# Tuning a nanobody against a Bradyrhizobium head-closure protein

The surface covered by this nanobody was a patch of β-strands and flanking loops on the head-closure protein from Bradyrhizobium. It offered mostly aliphatic side chains, along with a glutamate, a tyrosine and a serine-rich loop.

Target sequence: MAINLDVLLQSPIFDFWAVDCTFVPLKSQPSASSYPGRGILNTYSTDVTALDGSLYSDQRTILDIRESEFAVLPMQNDHVIIPVDCNNVPKGEYQIVDAVSDGGGQTMLTIRKYETVI

Starting nanobody: QVQLQESGGGSVQAGGSLRLSCVASGSDEKPDIMDWYRQAPGKQRELVAGILLSRLPHYGDFVKGRFTISRDNAKNTVYLQMDSLKPEDTAVYYCAALLFTDSTTAENYWGHGTQVTVSS

Modelled complex:
């Protein structure tokens, strides 16, 4: 069943699908500690056909948040920690690479896995 | 289950330096975040510095520039190098660690605290 993201983000259904995570406000609040939050995780894949006819996947990870749950909105270059593998999103540290508001109280955060230096 | 052990606190004169250490034990997983907090008598506990598993650091406003946080992931140890210490840095310093030890909930673990005293 395809679920409309607007319905999920604006209703009690958000509470059902949202996953707990930890926001690290490296950019939005550089002197503040990390804080708990939540959002709906989705992975979007687009098949891309190369000129030679071969097919490959381009994958994006989106964390959809309700703006009313945040005193200061997460922004680009903040980090988020995903605590467990969920919806094809591996657990770990992610960088927010883009933040786009829908103008109706929801923000879509594009996130990318952040490489851990050993 | 996770235990945090601080060391390196003590007394020092203004302008001096101290290095705090905190070792995390009791889990195979490394803490996602390790922080230092401090609390002076009559004041609220405040963030001094934090460091991610990726070693990205962040600092409280008024301690930035004088303190340096680092971590050794092989030893599960976080360090706080404190230079140019001032009497207002006198506080109990606490190590804290954030781990996800079950599927959905972050667990916060705290050390006992170590006293830092800076004489004028």
């Amino acid at each position: 069943m395809a679920i409309n993201l607007d319905v999920l983000l604006q209703s009690p259904i958000f509470d059902f699908w949202a996953v707990d995570c930890t926001f690290v406000p490296l950019k939005s609040q550089p002197s503040a500690s990390s804080y708990p939050g939540r959002g709906i995780l989705n992975t979007y894949s687009t098949d891309v056909t190369a000129l030679d006819g071969s097919l490959y996947s381009d994958q994006r990870t989106i964390l959809d948040i309700r703006e009313s749950e945040f005193a200061v909105l997460p922004m680009q270059n903040d980090h988020v920690i995903i605590p467990v593998d969920c919806n094809n999103v591996p657990k770990g540290e992610y960088q927010i690479v883009d933040a786009v508001s829908d103008g109706g109280g929801q923000t879509m955060l594009t996130i990318r896995k952040y490489e851990t230096v050993i | 289950q996770v235990q945090l052990q601080e060391s390196g606190g003590g007394s020092v004169q203004a302008g001096g330096s101290l290095r705090l250490s905190c070792v995390a034990s009791g889990s195979d997983e490394k803490p996602d975040i390790m922080d230092w907090y401090r609390q002076a008598p009559g004041k609220q506990r405040e963030l001094v510095a934090g460091i991610l598993l990726s070693r990205l650091p962040h600092y409280g406003d008024f301690v930035k520039g004088r303190f340096t946080i680092s971590r050794d992931n092989a030893k599960n140890t976080v360090y706080l190098q404190m230079d140019s210490l001032k009497p207002e840095d006198t506080a109990v310093y606490y190590c804290a660690a954030l781990l996800f030890t079950d599927s959905t909930t972050a667990e916060n673990y705290w050390g006992h605290g170590t006293q830092v005293t800076v004489s004028s």

The structures were computed rather than measured, so every effect on binding is a prediction. Each step made one change to the incumbent, the best design up to that point.

## Step 1: L98Y

Leu98, in the binder's CDR3, rested against target Thr22. With tyrosine there, predicted affinity decreased sharply. The variant could not be placed reliably, perhaps because the phenol ring needed more room than the site allowed. Leucine stayed.

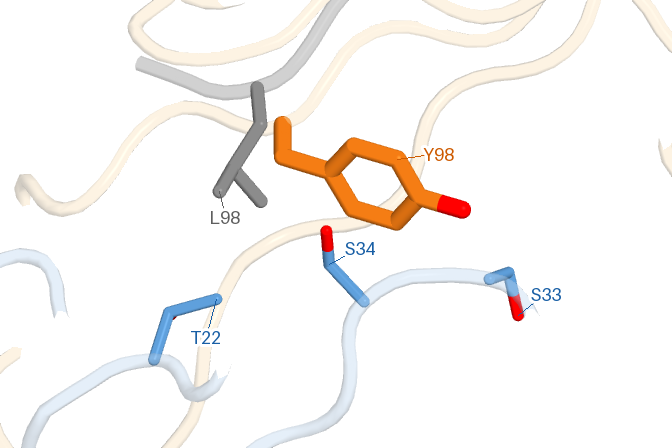
L98Y beside target Thr22, Ser33 and Ser34, with the old side chain in gray, the new in orange and target residues in blue. Here and below, any dashes link polar atoms that lie close in one sampled model; the discussion ignores those that don't recur across predictions.

## Step 2: S54Y

In CDR2, Ser54 hydrogen-bonded to target Glu93 and lay against target Tyr114. Computed binding went far down with tyrosine, and serine was retained. No dependable complex emerged. Tyrosine also has a hydroxyl, but probably carried it too far from the backbone to keep the same bond.

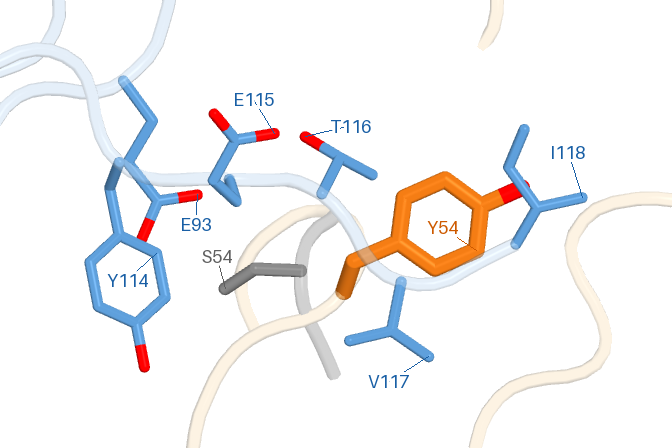
S54Y laid onto the earlier pose, near target Glu93, Tyr114 and Thr116.

## Step 3: S103Y

Ser103 of CDR3 only grazed target Val84. The tyrosine variant performed about the same in silico and was not adopted. Its ring likewise just brushed Val84, suggesting that the extra bulk found little to grip. Elsewhere, binder Asp61 lost its backbone hydrogen bond to target Ser31.

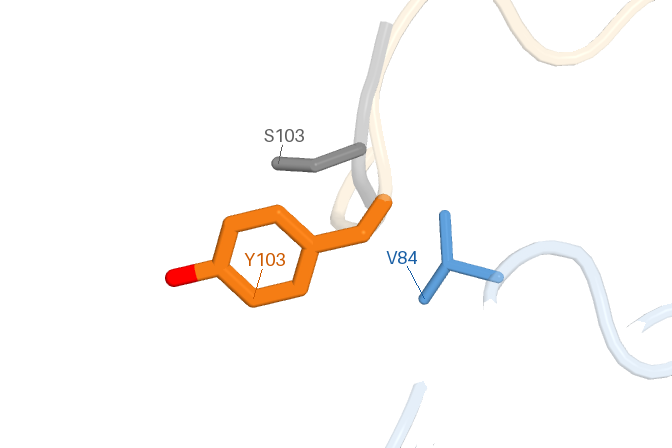
S103Y next to target Val84.

## Step 4: D102I

The neighboring binder residue, Asp102, also made marginal contact with target Val84. The isoleucine variant was expected to be a much weaker binder and was dropped. Its position on the target was uncertain. So faint a contact did not explain the loss, though aspartate may have helped shape the loop.

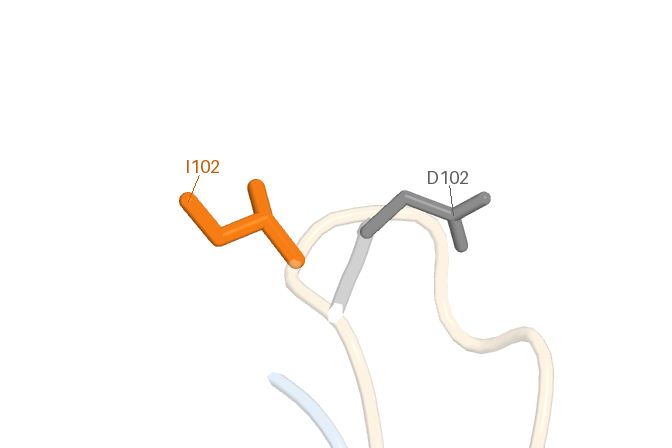
D102I, with no target residue close enough to draw.

## Step 5: R55G

Arg55 in CDR2 lightly touched target Val117 and Ile118. Predicted affinity decreased with glycine, so arginine remained. The variant had no well-defined binding mode. Removing the side chain may have loosened CDR2 or cost a useful positive charge.

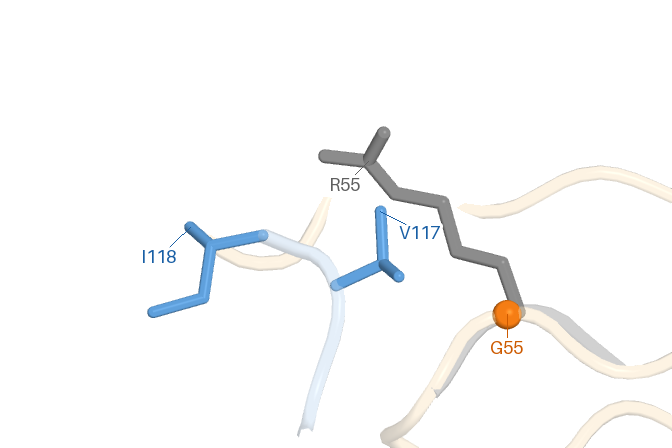
R55G near target Val117 and Ile118.

## Step 6: L56V

Leu56, also in CDR2, leaned on target Tyr114. The valine variant outperformed the starting design in silico and became the incumbent. Val56 kept the Tyr114 contact and also met target Leu26. Its shorter, β-branched side chain plausibly fitted more neatly between the two while remaining hydrophobic.

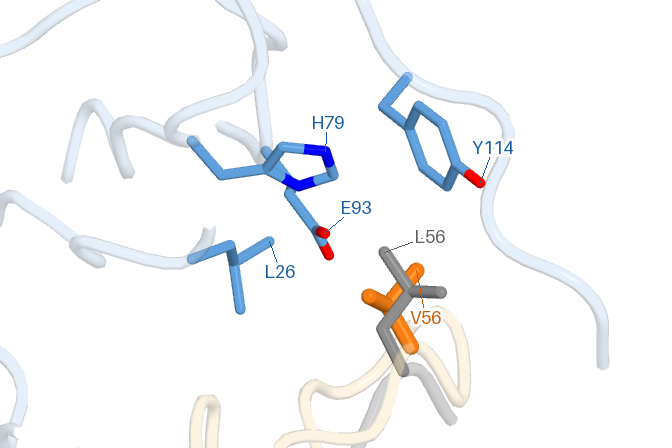
L56V among target Leu26, His79, Glu93 and Tyr114.

## Step 7: A106T

Ala106 in CDR3 had no consistent contact with the target. On changing it to threonine, computed binding went down steeply, and alanine was kept. No trustworthy placement was found. Direct contacts offered no explanation, but a branched residue might have disturbed the fold of CDR3.

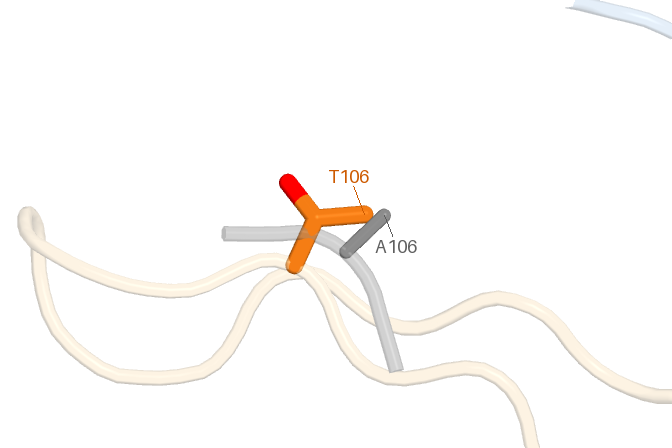
A106T, with no target residue within drawing range.

## Step 8: T104L

In the incumbent, Thr104 of CDR3 sat against target Asp20 and hydrogen-bonded to it. Leucine underperformed in silico and was set aside. It lay against target Val84 instead, while binder Tyr59 gained a backbone hydrogen bond to target Ser31. The larger side chain may have suited this stretch of loop poorly despite finding a hydrophobic partner.

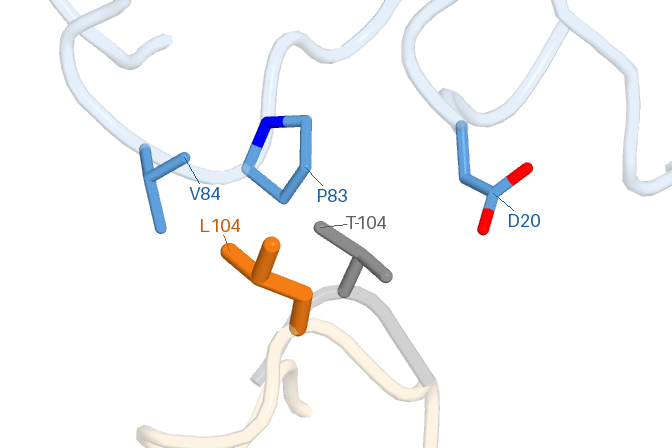
T104L with target Asp20, Pro83 and Val84.

## Step 9: L52I

Leu52 of CDR2 nestled against Val24, His79 and Glu93 on the target's strands. Isoleucine brought a large decrease in predicted affinity and was not carried forward. The complex became ill-defined. Since the two residues are equal in size, branching closer to the backbone was the likely problem.

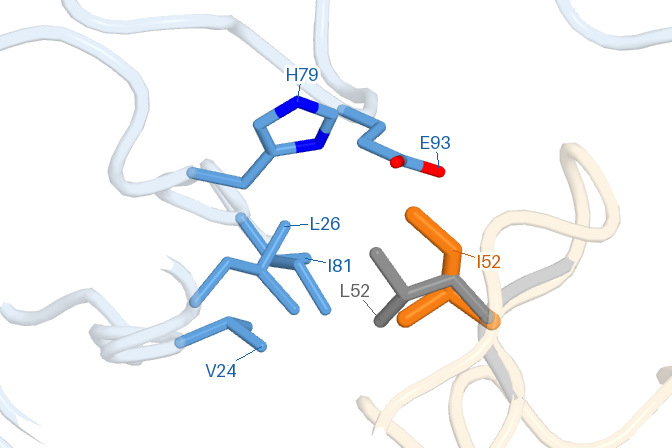
L52I laid onto the earlier pose, near target Val24, His79, Ile81 and Glu93.

## Step 10: L52R

The same leucine, lying on target Val24, His79 and Glu93, was next changed to arginine. Computed binding went down by a wide margin, leaving the incumbent in place. No convincing pose resulted. Arginine could in principle pair with Glu93, but a long, charged side chain probably fitted badly into this partly hydrophobic spot.

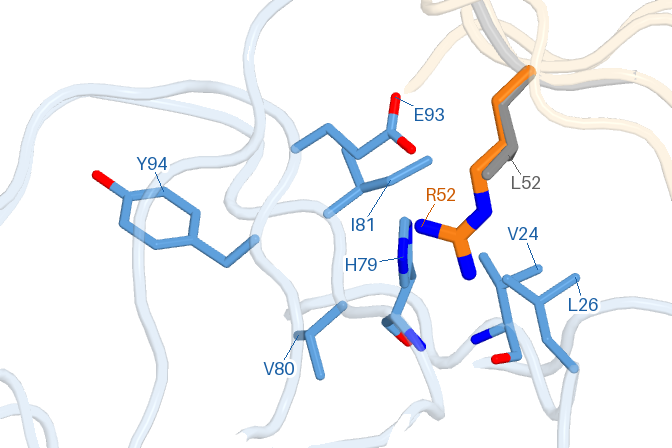
R replacing L in L52R, laid onto the earlier pose beside target Val24, His79 and Glu93.

## Step 11: I33L

Ile33 in CDR1 pressed against target Ile81. With leucine, predicted affinity increased, and the change joined L56V in the incumbent. Leu33 itself only skimmed target Ser34 and Ile81, but binder Leu52 gained contact with Ile81 and binder Leu98 with target Thr22. Meanwhile, binder Val56 lost touch with target Leu26, and binder Phe100 with Thr22. The benefit seemed to come from neighboring side chains resettling.

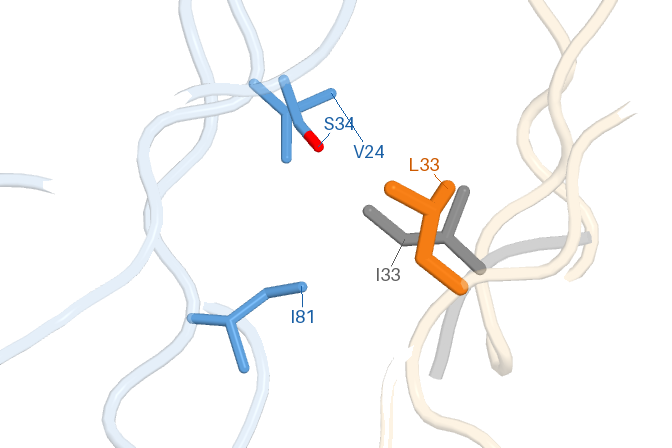
I33L near target Val24, Ser34 and Ile81.

## Step 12: T104G

By now, Thr104 of CDR3 rested on target Val84. The glycine variant was expected to be a stronger binder and took over as incumbent. Gly104 made only glancing contact with target Pro83 and Val84. Binder Arg55 gained a hydrogen bond to the backbone of target Ile118, while binder Glu29 lost its salt bridge to target Lys91. Taken with the leucine result, this suggested that less bulk or more backbone freedom helped at position 104.

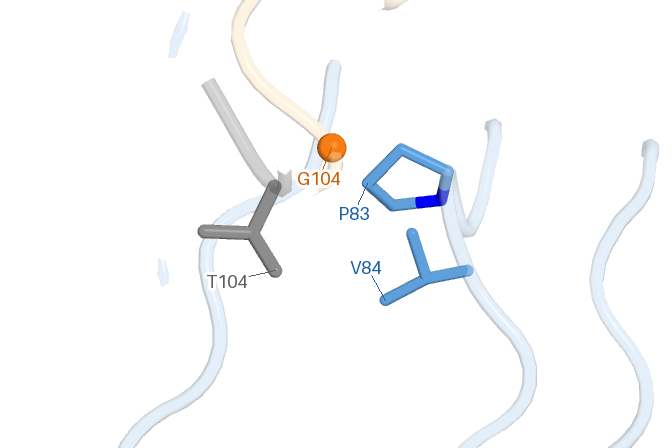
T104G beside target Pro83 and Val84.

## Step 13: L52F

Binder Leu52 now contacted target Ile81 as well as Val24, His79 and Glu93. Phenylalanine underperformed badly in silico and was discarded. Its binding geometry was unresolved. Hydrophobicity alone was apparently not enough, as a broad, flat ring could not copy leucine's shape.

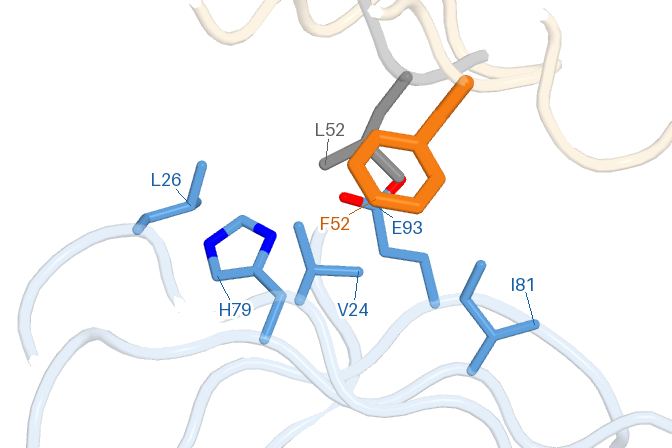
L52F among target Val24, His79, Ile81 and Glu93.

## Step 14: H58R

His58 of CDR2 lay against target Leu26. Arginine left predicted affinity essentially unchanged, so histidine stayed. Arg58 kept that contact, reached target Val24 and hydrogen-bonded to the backbone of target Ala32. However, binder Leu47 came away from Ala32, and binder Arg55 lost its bond to target Ile118. The gains and losses may have canceled.

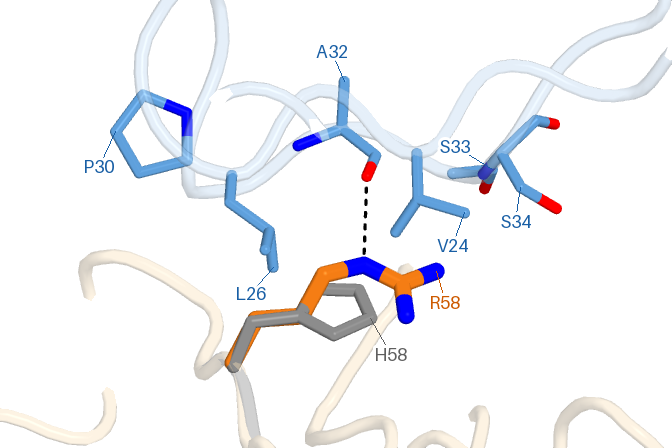
H58R near target Val24, Leu26 and Ala32.

## Step 15: P57Y

Pro57 in CDR2 just reached target Leu26. Computed binding went down markedly with tyrosine, and proline was retained. The variant could not be positioned with confidence. Proline restricts the backbone, so it may have been holding its CDR2 neighbors against the target.

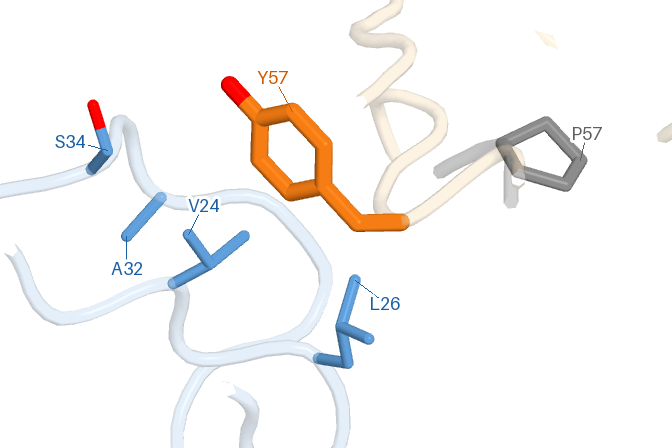
P57Y laid onto the earlier pose, with target Val24, Leu26, Ala32 and Ser34.

## Step 16: S54W

Binder Ser54 still hydrogen-bonded to target Glu93 and touched target Tyr114. The tryptophan variant was expected to be a far weaker binder and went no further. As with tyrosine, no reliable pose emerged. Both results pointed to a tight site suited to a small hydrogen-bond donor.

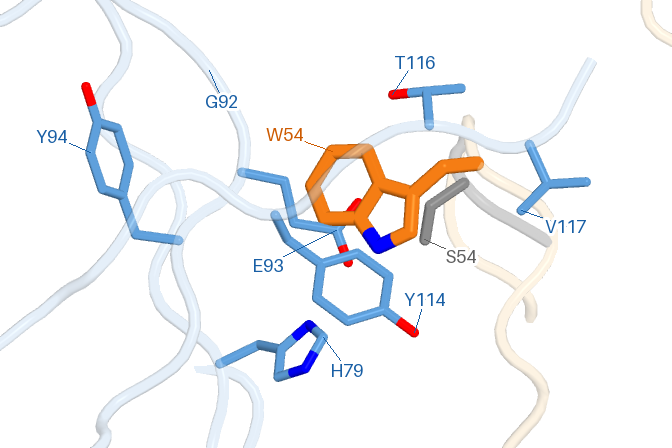
S54W laid onto the earlier pose, near target His79, Glu93 and Tyr114.

## Step 17: L52H

Histidine next replaced binder Leu52, which spanned target Val24, His79, Ile81 and Glu93. Predicted affinity decreased greatly, and the incumbent stood. The nanobody adopted a different pose, with His52 against target Pro83. The polar ring presumably could not supply the packing that anchored the earlier arrangement.

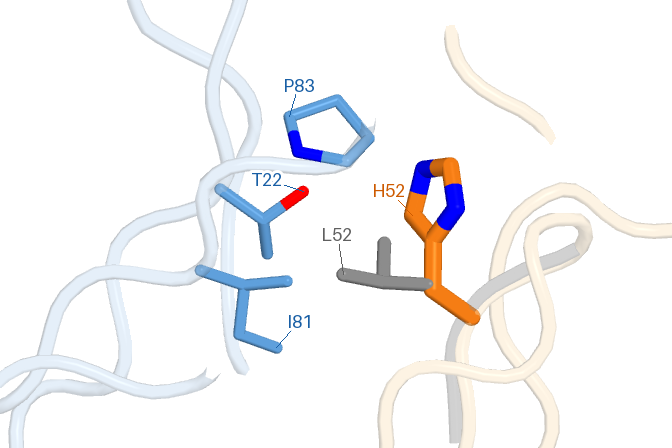
L52H with the old binder laid onto the new pose, near target Thr22, Ile81 and Pro83.

## Step 18: S103P

Ser103 in CDR3 remained in slight contact with target Val84. Proline underperformed by a large margin in silico and was rejected. It still grazed Val84, and binder Glu29 regained its salt bridge to target Lys91. However, binder Arg55 lost its bond to target Ile118, and binder Asp61 its backbone bond to target Ser31. Since tyrosine had been tolerated here, backbone constraint was a likelier cause than size.

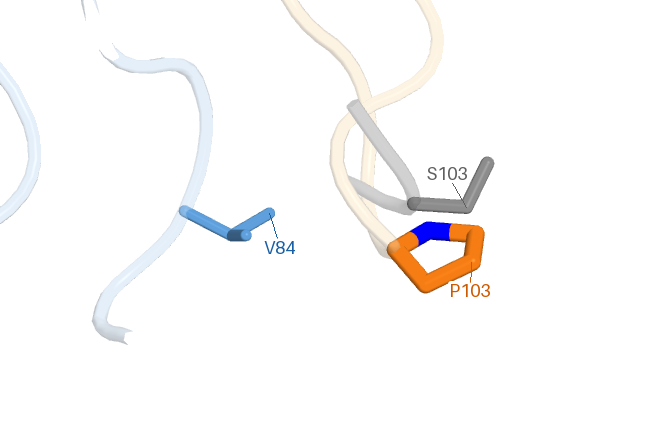
S103P next to target Val84.

## The best design and what this target favored

The best design came from step 12 and carried I33L, L56V and T104G. Its predicted affinity was far higher than that of the starting nanobody, and its interface was modeled with confidence.

Final sequence: QVQLQESGGGSVQAGGSLRLSCVASGSDEKPDLMDWYRQAPGKQRELVAGILLSRVPHYGDFVKGRFTISRDNAKNTVYLQMDSLKPEDTAVYYCAALLFTDSGTAENYWGHGTQVTVSS

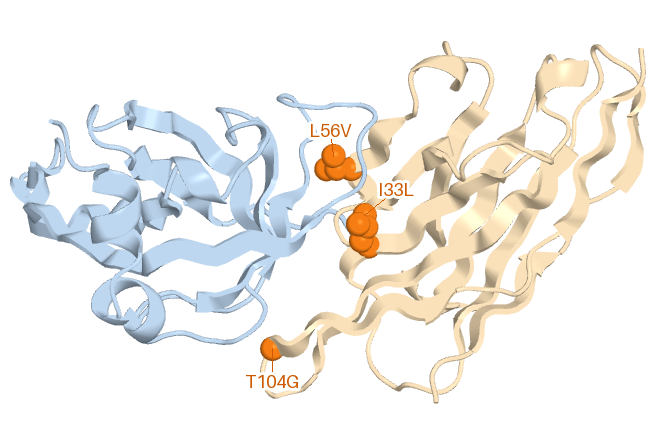
The final complex, with the target in pale blue, the binder in pale orange and side chains that differ from the start as orange spheres.

The predictions favored an interface built around a closely fitted CDR2. Binder position 52 needed leucine's shape over target Val24, His79, Ile81 and Glu93. Position 54 suited a small donor for Glu93, and position 56 a compact hydrophobe between target Leu26 and Tyr114. Binder Arg55 reached the backbone of target Ile118, while binder His58 covered Leu26.

Around this core, binder Asp32 and Phe100 met target Ile81, and binder Leu98 met target Thr22. Framework residues Tyr37, Leu47 and Asp61 held target Ser33, Ala32 and Ser31, respectively. Leucine was preferred at binder position 33 and glycine at 104, though neither made much contact itself.

The predictions argued against large aromatics at binder positions 54, 57 and 98, every tested replacement of Leu52, glycine at 55, proline at 103 and leucine at 104. Binder Asp102 and Ala106 were also better left alone. Overall, computed binding rewarded subtle reshaping and trimming of side chains, and none of the changes that added bulk improved it.